Side-chain edits in a minibinder against 3-isopropylmalate dehydratase small subunit

The target was the small subunit of 3-isopropylmalate dehydratase.

Target sequence: MERLDRLESPALPVAIVNCDTDQILPAQYLQKLRSENFGPFLFRQLRFRDDGSEVEDFVLNRAPYRAARVLVADRNFACGSSREHAVWALYDYGFRVVIAPSFGDIFFANSLKNGLLPIVLPQQVVSAELEALARNPGAMIAVDLPEQTVRLSGGAIHSFEVNAFAKRCLLSGLDELGYTLAHSDEIDAFEARYESGR

Starting binder sequence: GKNEKKAKKLSKIIKSLFEEINVLLEEHKKTSDGKEEIFRSIKGLFDKFLYYFNKLKDVKVDPQIIKNIKLQARLLRMFLIKDIEEIQ

In silico complex, binder last:
């Protein structure tokens, strides 16, 4: 997966309270393998009509928002049944950060495992940002993972929490196995020294 | 089959323990107060990790999966020993 360090990007406002995993990735795509690109299926029923044409009013179909790598959502984003595929759809489309007042518990954990950074900010802060982004298409959000800060479109800076292991994996672009393999030489040297020094 | 479901369940538990241990290892580095309690928790979780890994070995699984988890166990053991040595 791609490294995440610092990111400045247009942000997509998805002002949907309780946006569930079926809205993010419809159930009909759950049998597909991870090797497939899930980006086309992101918000499929909101983005496209049955004939495949775009729903013009859906925010992701508008030019300034198409390039967004940051998504700002309302409370309880990705609620409902567990679907790691929803995370795959967001990531494969190009998103690296999701900001919301709260997330479905399983989505939060799955995001971190898949290189997607979930950021929790207070409800009032997120509500104001959703309105600001809707009024100002193309407005930028800047995320600094090393410092654990986010600068919202109006310039306000907020801190966020992320567990240290997830942070290291995101910065490195490594999953758990990749992280472990990166230590192989160190492990070998340690074991050789430890056994000989006993 | 039934072995495949058991292997998936065990692998999920092992993966969760690996994540939790690493989170606590990072907390152990940052904390000046309560280090012994955090370390005792890490050691208990590592014992569970090894317990479930041994159960997974009894199931017919891809040898590469066993090899990968063995490397994870070696990494965690190294970190535990290094943390003890740095405290002293």
């Amino acid at each position: 997966m791609e490294r995440l360090d610092r990111l400045e990007s247009p942000a997509l406002p998805v002002a949907i309270v309780n946006c569930d995993t079926d809205q993010i990735l419809p159930a009909q795509y759950l049998q597909k393998l991870r090797s497939e690109n899930f980006g086309p299926f992101l918000f499929r029923q909101l983005r496209f009509r049955d004939d495949g044409s775009e729903v013009e009013d859906f925010v992701l179909n508008r030019a300034p928002y198409r390039a967004a790598r940051v998504l700002v959502a309302d409370r309880n984003f990705a609620c409902g049944s567990s679907r790691e595929h929803a995370v795959w759809a967001l990531y494969d489309y190009g998103f690296r950060v999701v900001i919301a007042p709260s997330f479905g518990d399983i989505f939060f954990a799955n995001s971190l495992k898949n290189g997607l950074l979930p950021i929790v900010l207070p409800q009032q802060v997120v509500s104001a940002e959703l309105e600001a982004l809707a009024r100002n298409p193309g407005a930028m959000i800047a995320v600094d993972l090393p410092e654990q800060t986010v600068r919202l479109s109006g310039g306000a800076i907020h801190s966020f929490e992320v567990n240290a292991f997830a942070k290291r994996c995101l910065l490195s672009g490594l999953d758990e196995l990749g992280y472990t393999l990166a230590h192989s030489d160190e492990i070998d040297a340690f074991e050789a020294r430890y056994e000989s020094g006993r | 089959g039934k072995n495949e479901k058991k292997a998936k369940k065990l692998s999920k538990i092992i993966k969760s323990l690996f994540e939790e241990i690493n989170v606590l290892l990072e907390e152990h580095k940052k904390t000046s107060d309560g280090k012994e309690e955090i370390f005792r928790s890490i050691k208990g979780l590592f014992d569970k990790f090894l317990y479930y890994f041994n159960k997974l070995k009894d199931v017919k699984v891809d040898p590469q999966i066993i090899k990968n988890i063995k490397l994870q166990a070696r990494l965690l053991r190294m970190f535990l020993i290094k943390d003890i040595e740095e405290i002293q």

All structures and binding effects described here came from prediction, not from measurement.

The first variant carried Arg74Leu, and its predicted binding was much weaker than that of the starting design. In the binder's third helix, Arg74 had rested against target Ile187 and formed salt bridges with target Asp188 and Glu191. With leucine, the binder could not be placed reliably. Leucine offers a nonpolar surface but no charge, so the lost pairing with this acidic patch was the likely cause. The starting design remained the running best.

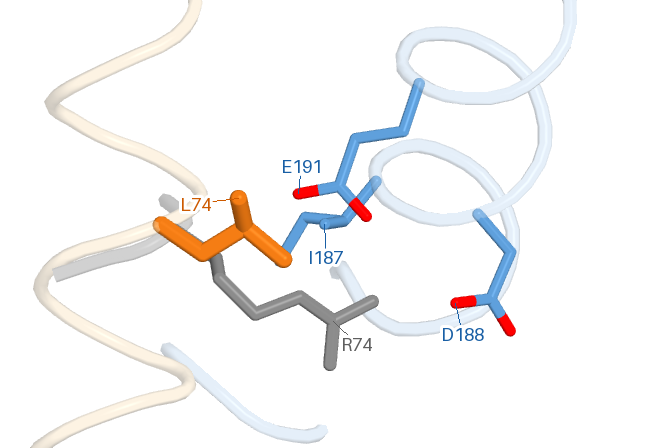
Arg74Leu laid onto the earlier pose beside target Ile187, Asp188 and Glu191, with the old side chain in gray, the new one in orange and target residues in blue. The close-ups each come from a single predicted structure, whose polar contacts are dashed; a bond that most other predictions lack is treated as absent in the text.

Compared with the running best, the binder carrying Leu75Phe showed a loss of predicted affinity. Leu75, also in the third helix, had sat among target Tyr179, Thr180, His183 and Ile187. The variant gave no dependable binding pose, which suggested that a larger, rigid ring fitted this site poorly. Leucine was retained.

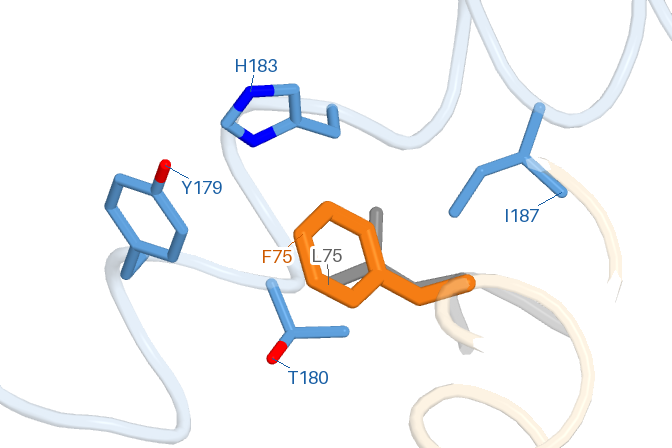
Leu75Phe with target Tyr179, Thr180, His183 and Ile187.

For Phe18Tyr, the computed verdict on binding was favorable. Phe18, in the binder's first helix, had lain against target Glu176. Tyrosine kept that contact and added a hydrogen bond to target Thr180, a plausible source of the gain, since the hydroxyl is all that distinguishes the two side chains. Elsewhere, binder Gln72 lost contact with target Thr180, and binder Lys15 came near the like charge of target Lys113. This variant became the running best.

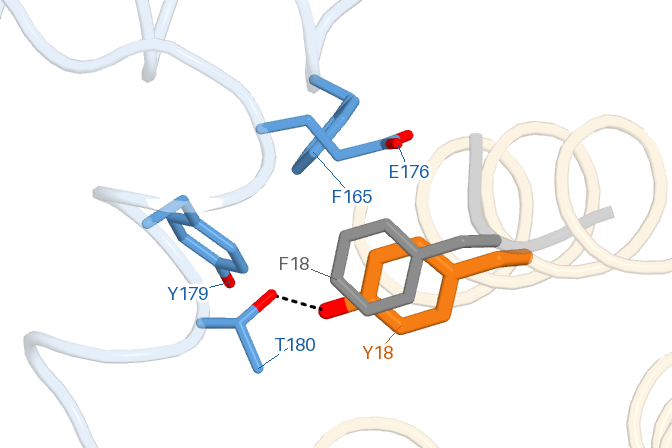
Phe18Tyr with target Phe165, Glu176, Tyr179 and Thr180.

The next variant carried Leu75Lys, and its modelled binding was greatly diminished. The leucine's packing against target Tyr179, Thr180, His183 and Ile187 gave way to a complex too uncertain to interpret. Burying a charged amine in a site suited to hydrocarbon was probably costly, and the edit was dropped.

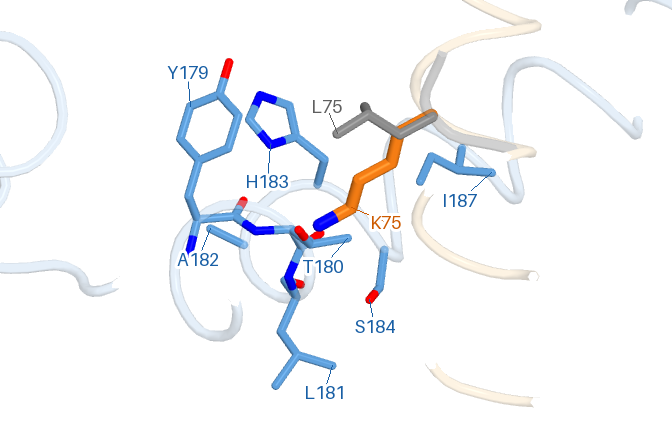
Leu75Lys laid onto the earlier pose, with target Tyr179 through Ser184 and Ile187.

The predicted change in binding for Glu26Ala was a decrease. In the running best, Glu26 of the first helix had touched target Ala164, Phe165 and Arg168 and formed a salt bridge with that arginine. Alanine only grazed target Ala164. The loss of reach and negative charge likely accounted for the result, and glutamate stayed.

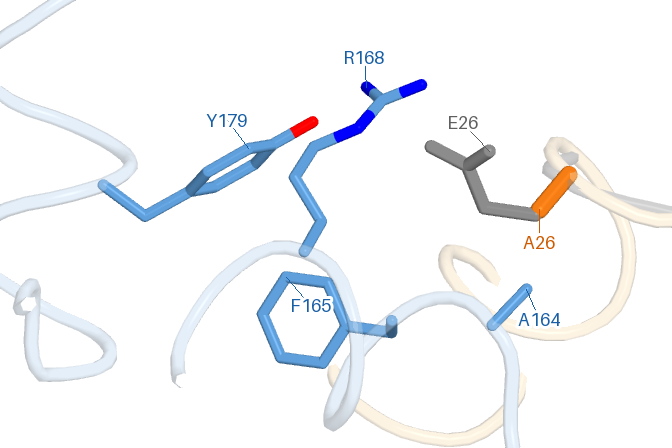
Glu26Ala with target Ala164, Phe165, Arg168 and Tyr179.

The Lys29His edit was predicted to hurt binding badly. Lys29, farther along the first helix, had been close to the like charge of target Arg168. Histidine made no consistent contact with the target, while binder Arg77 gained a salt bridge to target Glu195. Less repulsion and a new charge pair would ordinarily be expected to help, so the contacts did not explain this outcome. The edit was not kept.

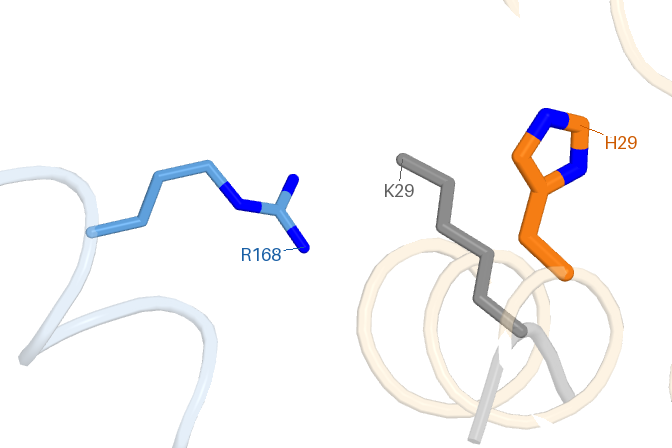
Lys29His with target Arg168.

The Glu19Asp variant was assessed next, and its computed binding was weaker than that of the running best. Glu19, in the first helix, had sat near target Glu176, another negative charge. Aspartate remained near it and formed a salt bridge with target Lys113. Binder Lys15 moved away from that lysine, and binder Glu26 lost its packing against target Arg168. This mix of changes gave no clear reason for the decline, and glutamate was retained.

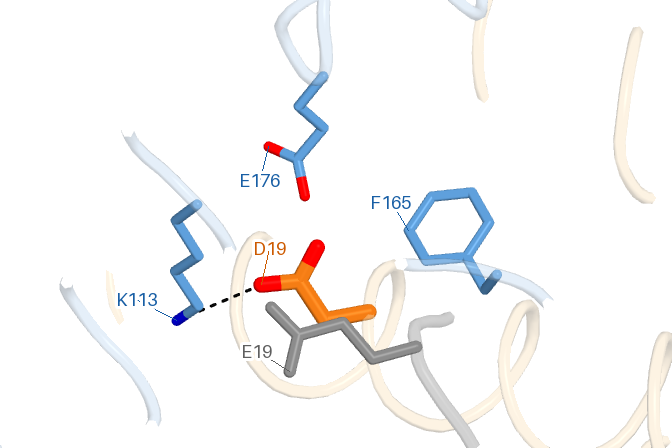
Glu19Asp with target Lys113, Phe165 and Glu176.

Relative to the running best, the binder carrying Asn68His showed a large gain in predicted affinity. Asn68, in the third helix, had only brushed target Leu177, whereas the histidine ring settled against it. The first helix changed partners too: binder Tyr18 left target Glu176 and Thr180, lay against target Ala164 and Phe165, and formed a hydrogen bond with target Arg168. The broader ring probably covered the nonpolar leucine better, although that effect could not be separated from the rearrangement. This variant, carrying Phe18Tyr and Asn68His, became the running best.

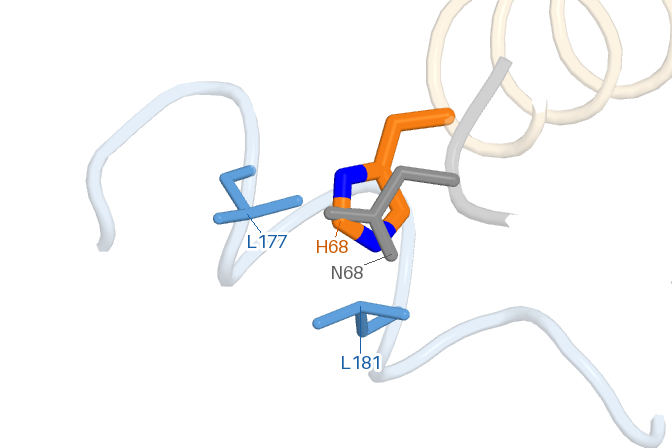
Asn68His with target Leu177 and Leu181.

For Glu19Leu, the predicted effect on binding was strongly unfavorable. In the new running best, binder Glu19 had taken on a different role, lying against target Asn163 and Ala164 and forming hydrogen bonds with Asn163 and with the backbone of target Ala164 and Phe165. A carboxylate suits such a spot at the start of a helix, where backbone NH groups often lack partners. Leucine cannot accept those bonds, which was the likely cost, and it touched target Phe165 and Glu176 instead. Binder Tyr18 also left target Ala164, Phe165 and Arg168 for Glu176. The edit was dropped.

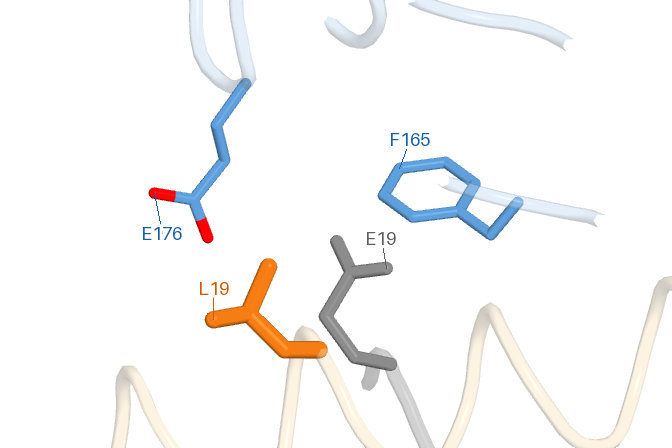
Glu19Leu with target Phe165 and Glu176, the old binder laid onto the new pose.

Glu19Asp was then tried on this newer running best, and modelled binding was sharply diminished. No trustworthy pose emerged. Aspartate keeps the charge but is one methylene shorter, so it may have failed to reach target Asn163 and the backbone of Ala164 and Phe165 as glutamate had. The running best was unchanged.

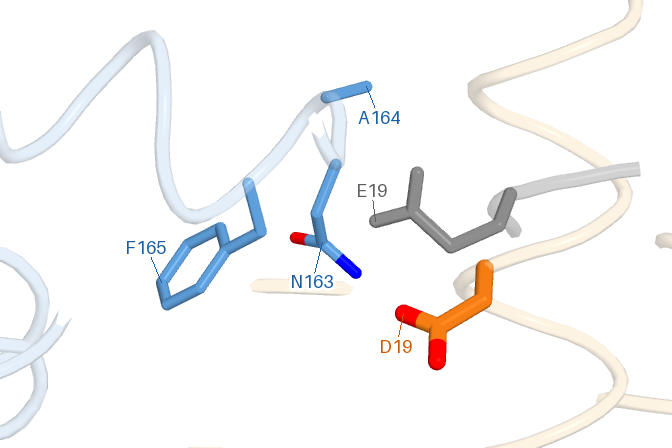
Glu19Asp laid onto the earlier pose, with target Asn163, Ala164 and Phe165.

The computed change in binding for Glu19Met was a large decrease. The binder shifted on the target, and methionine lay against target Lys113, Phe165 and Cys169 without the hydrogen bonds of glutamate. Binder Ser16 gained a hydrogen bond to target Lys113, while binder Tyr18 again traded its partners for target Glu176. New packing apparently could not replace a carboxylate of suitable length, and Glu19 stayed.

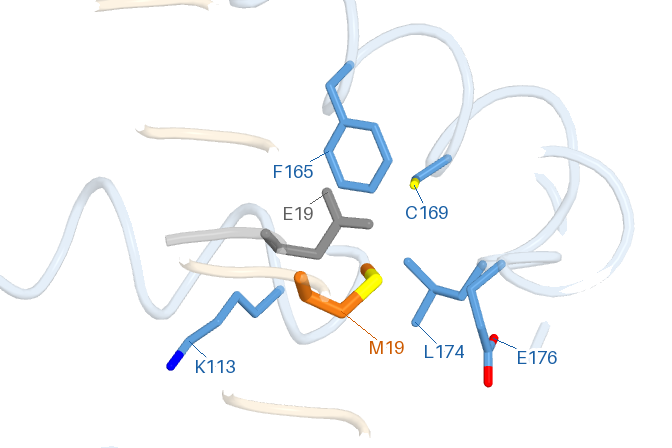
Glu19Met with target Lys113, Phe165, Cys169, Leu174 and Glu176, the old binder laid onto the new pose.

The Lys82Leu edit hurt predicted binding severely. Lys82, late in the third helix, had paired with target Glu186 and leaned on target Phe190. Leucine kept the contact with the ring but lost the salt bridge, which suggested that the charge mattered here. Binder Tyr18 also returned to target Glu176 and Thr180, so the cost may not have been wholly local. Lysine was kept.

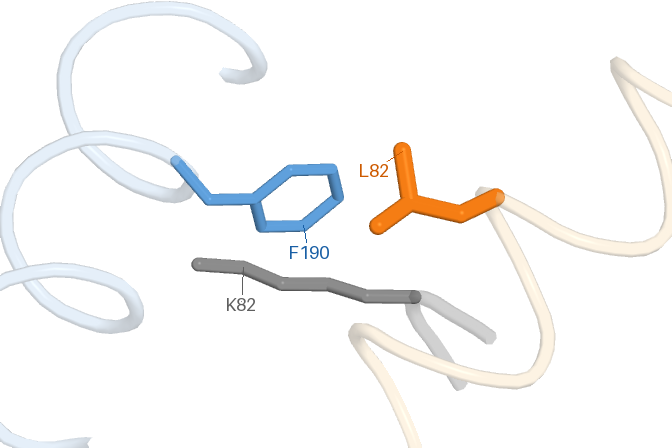
Lys82Leu with target Phe190, the old binder laid onto the new pose.

The Tyr18Phe variant restored the starting residue, and its predicted binding was far weaker than that of the running best. Binder Tyr18 had rested on target Ala164 and Phe165 with a hydrogen bond to target Arg168. Without the hydroxyl, the binder's placement became uncertain. Tyrosine had now outperformed phenylalanine in two backgrounds, probably because it could form a hydrogen bond in either arrangement, and it was retained.

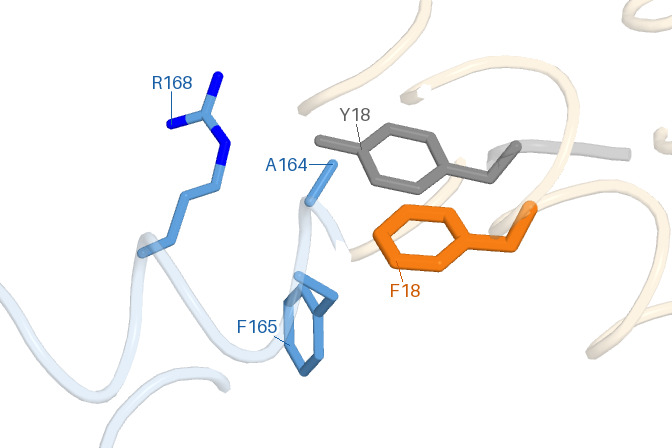
Tyr18Phe laid onto the earlier pose, with target Ala164, Phe165 and Arg168.

Against the running best, the binder carrying Phe79Leu showed a large loss of computed affinity. Phe79, in the third helix, had lain against target Arg168 and Tyr179, whose flat side-chain groups suit an aromatic neighbor. The smaller leucine made no lasting contact with the target, and binder Tyr18 slipped back to target Glu176 and Thr180. Losing the ring's packing was the likely cause, and the edit was discarded.

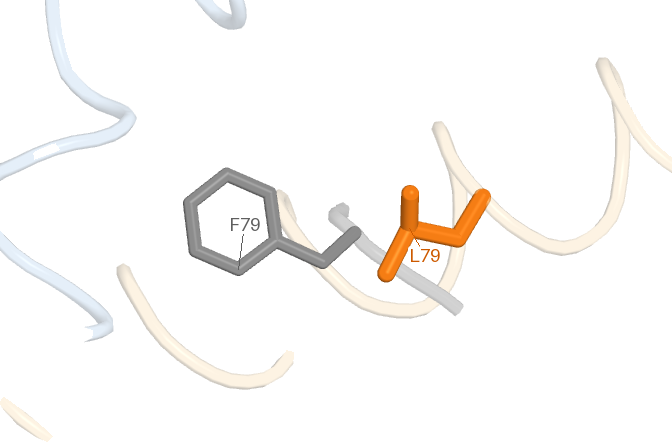
Phe79Leu with the old binder laid onto the new pose and no target residue near enough to be drawn.

For Phe79Tyr, the modelled verdict on binding was strongly unfavorable. The aromatic ring remained, yet no reliable pose showed whether it still met target Arg168 and Tyr179. The added hydroxyl may have lacked room or a polar partner. Taken with the leucine variant, this pointed to a site closely matched to phenylalanine, which stayed.

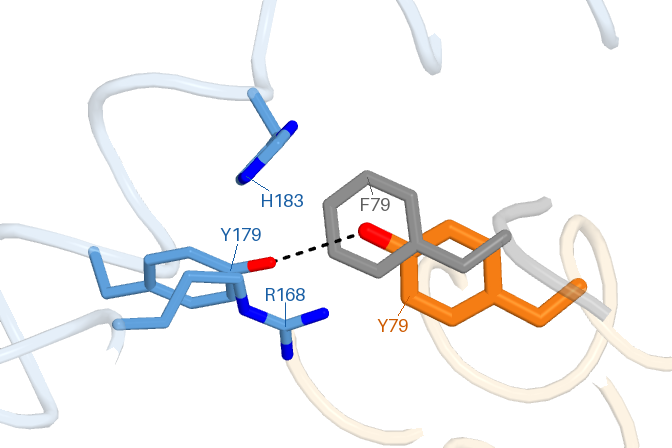
Phe79Tyr with target Arg168, Tyr179 and His183.

The next variant carried Leu76Phe, and its predicted binding was enhanced. Leu76, in the third helix, had touched target Phe165, and phenylalanine kept the same partner. Binder Tyr18 lost its contact with target Ala164, and binder Glu19 lost its hydrogen bond to target Asn163. Packing between aromatic rings may have outweighed those losses, although the contacts alone did not establish this. The variant became the running best.

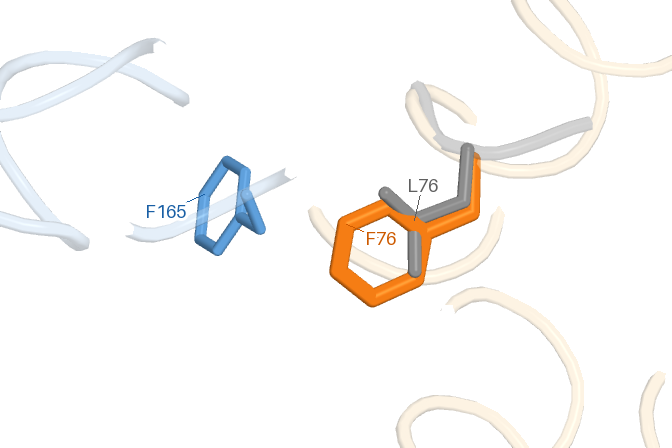
Leu76Phe with target Phe165.

The best design overall combined Phe18Tyr, Asn68His and Leu76Phe. It was predicted to bind much better than the starting design, and its interface was modelled with confidence.

Final binder sequence: GKNEKKAKKLSKIIKSLYEEINVLLEEHKKTSDGKEEIFRSIKGLFDKFLYYFNKLKDVKVDPQIIKHIKLQARLFRMFLIKDIEEIQ

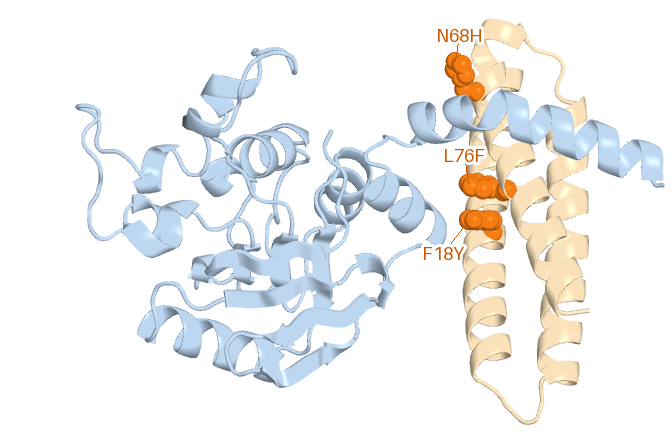
The whole final complex, with the target in pale blue, the binder in pale orange and the side chains that differ from the start as orange spheres.

The predictions favored a binder that covered the target's helical surface from Ala164 to Tyr194 with well-fitted nonpolar and aromatic side chains. On the binder's third helix, this meant histidine at 68 against target Leu177 and Leu181, leucine at 75 among target Phe165, Tyr179, Thr180, His183 and Ile187, phenylalanine at 76 against target Phe165, and phenylalanine at 79 against target Arg168 and Tyr179. Binder Leu71, Met78 and Ile81 added to this surface but were never varied. Positive side chains were favored alongside them, with binder Arg74 facing target Asp188 and Glu191 and binder Lys82 facing target Glu186.

On the binder's first helix, the predictions favored tyrosine at 18, with a hydrogen bond to target Arg168, and glutamate at 19, reaching the backbone of target Ala164 and Phe165. Binder Glu26 and Lys29 also outperformed their replacements when tested, although neither was among the final contacts. The edits to avoid, according to the predictions, were swapping the charge at 74 or 82 for leucine, shortening Glu19 or making it nonpolar, removing the hydroxyl at 18, putting lysine or phenylalanine at 75, and either shrinking Phe79 or giving it a hydroxyl.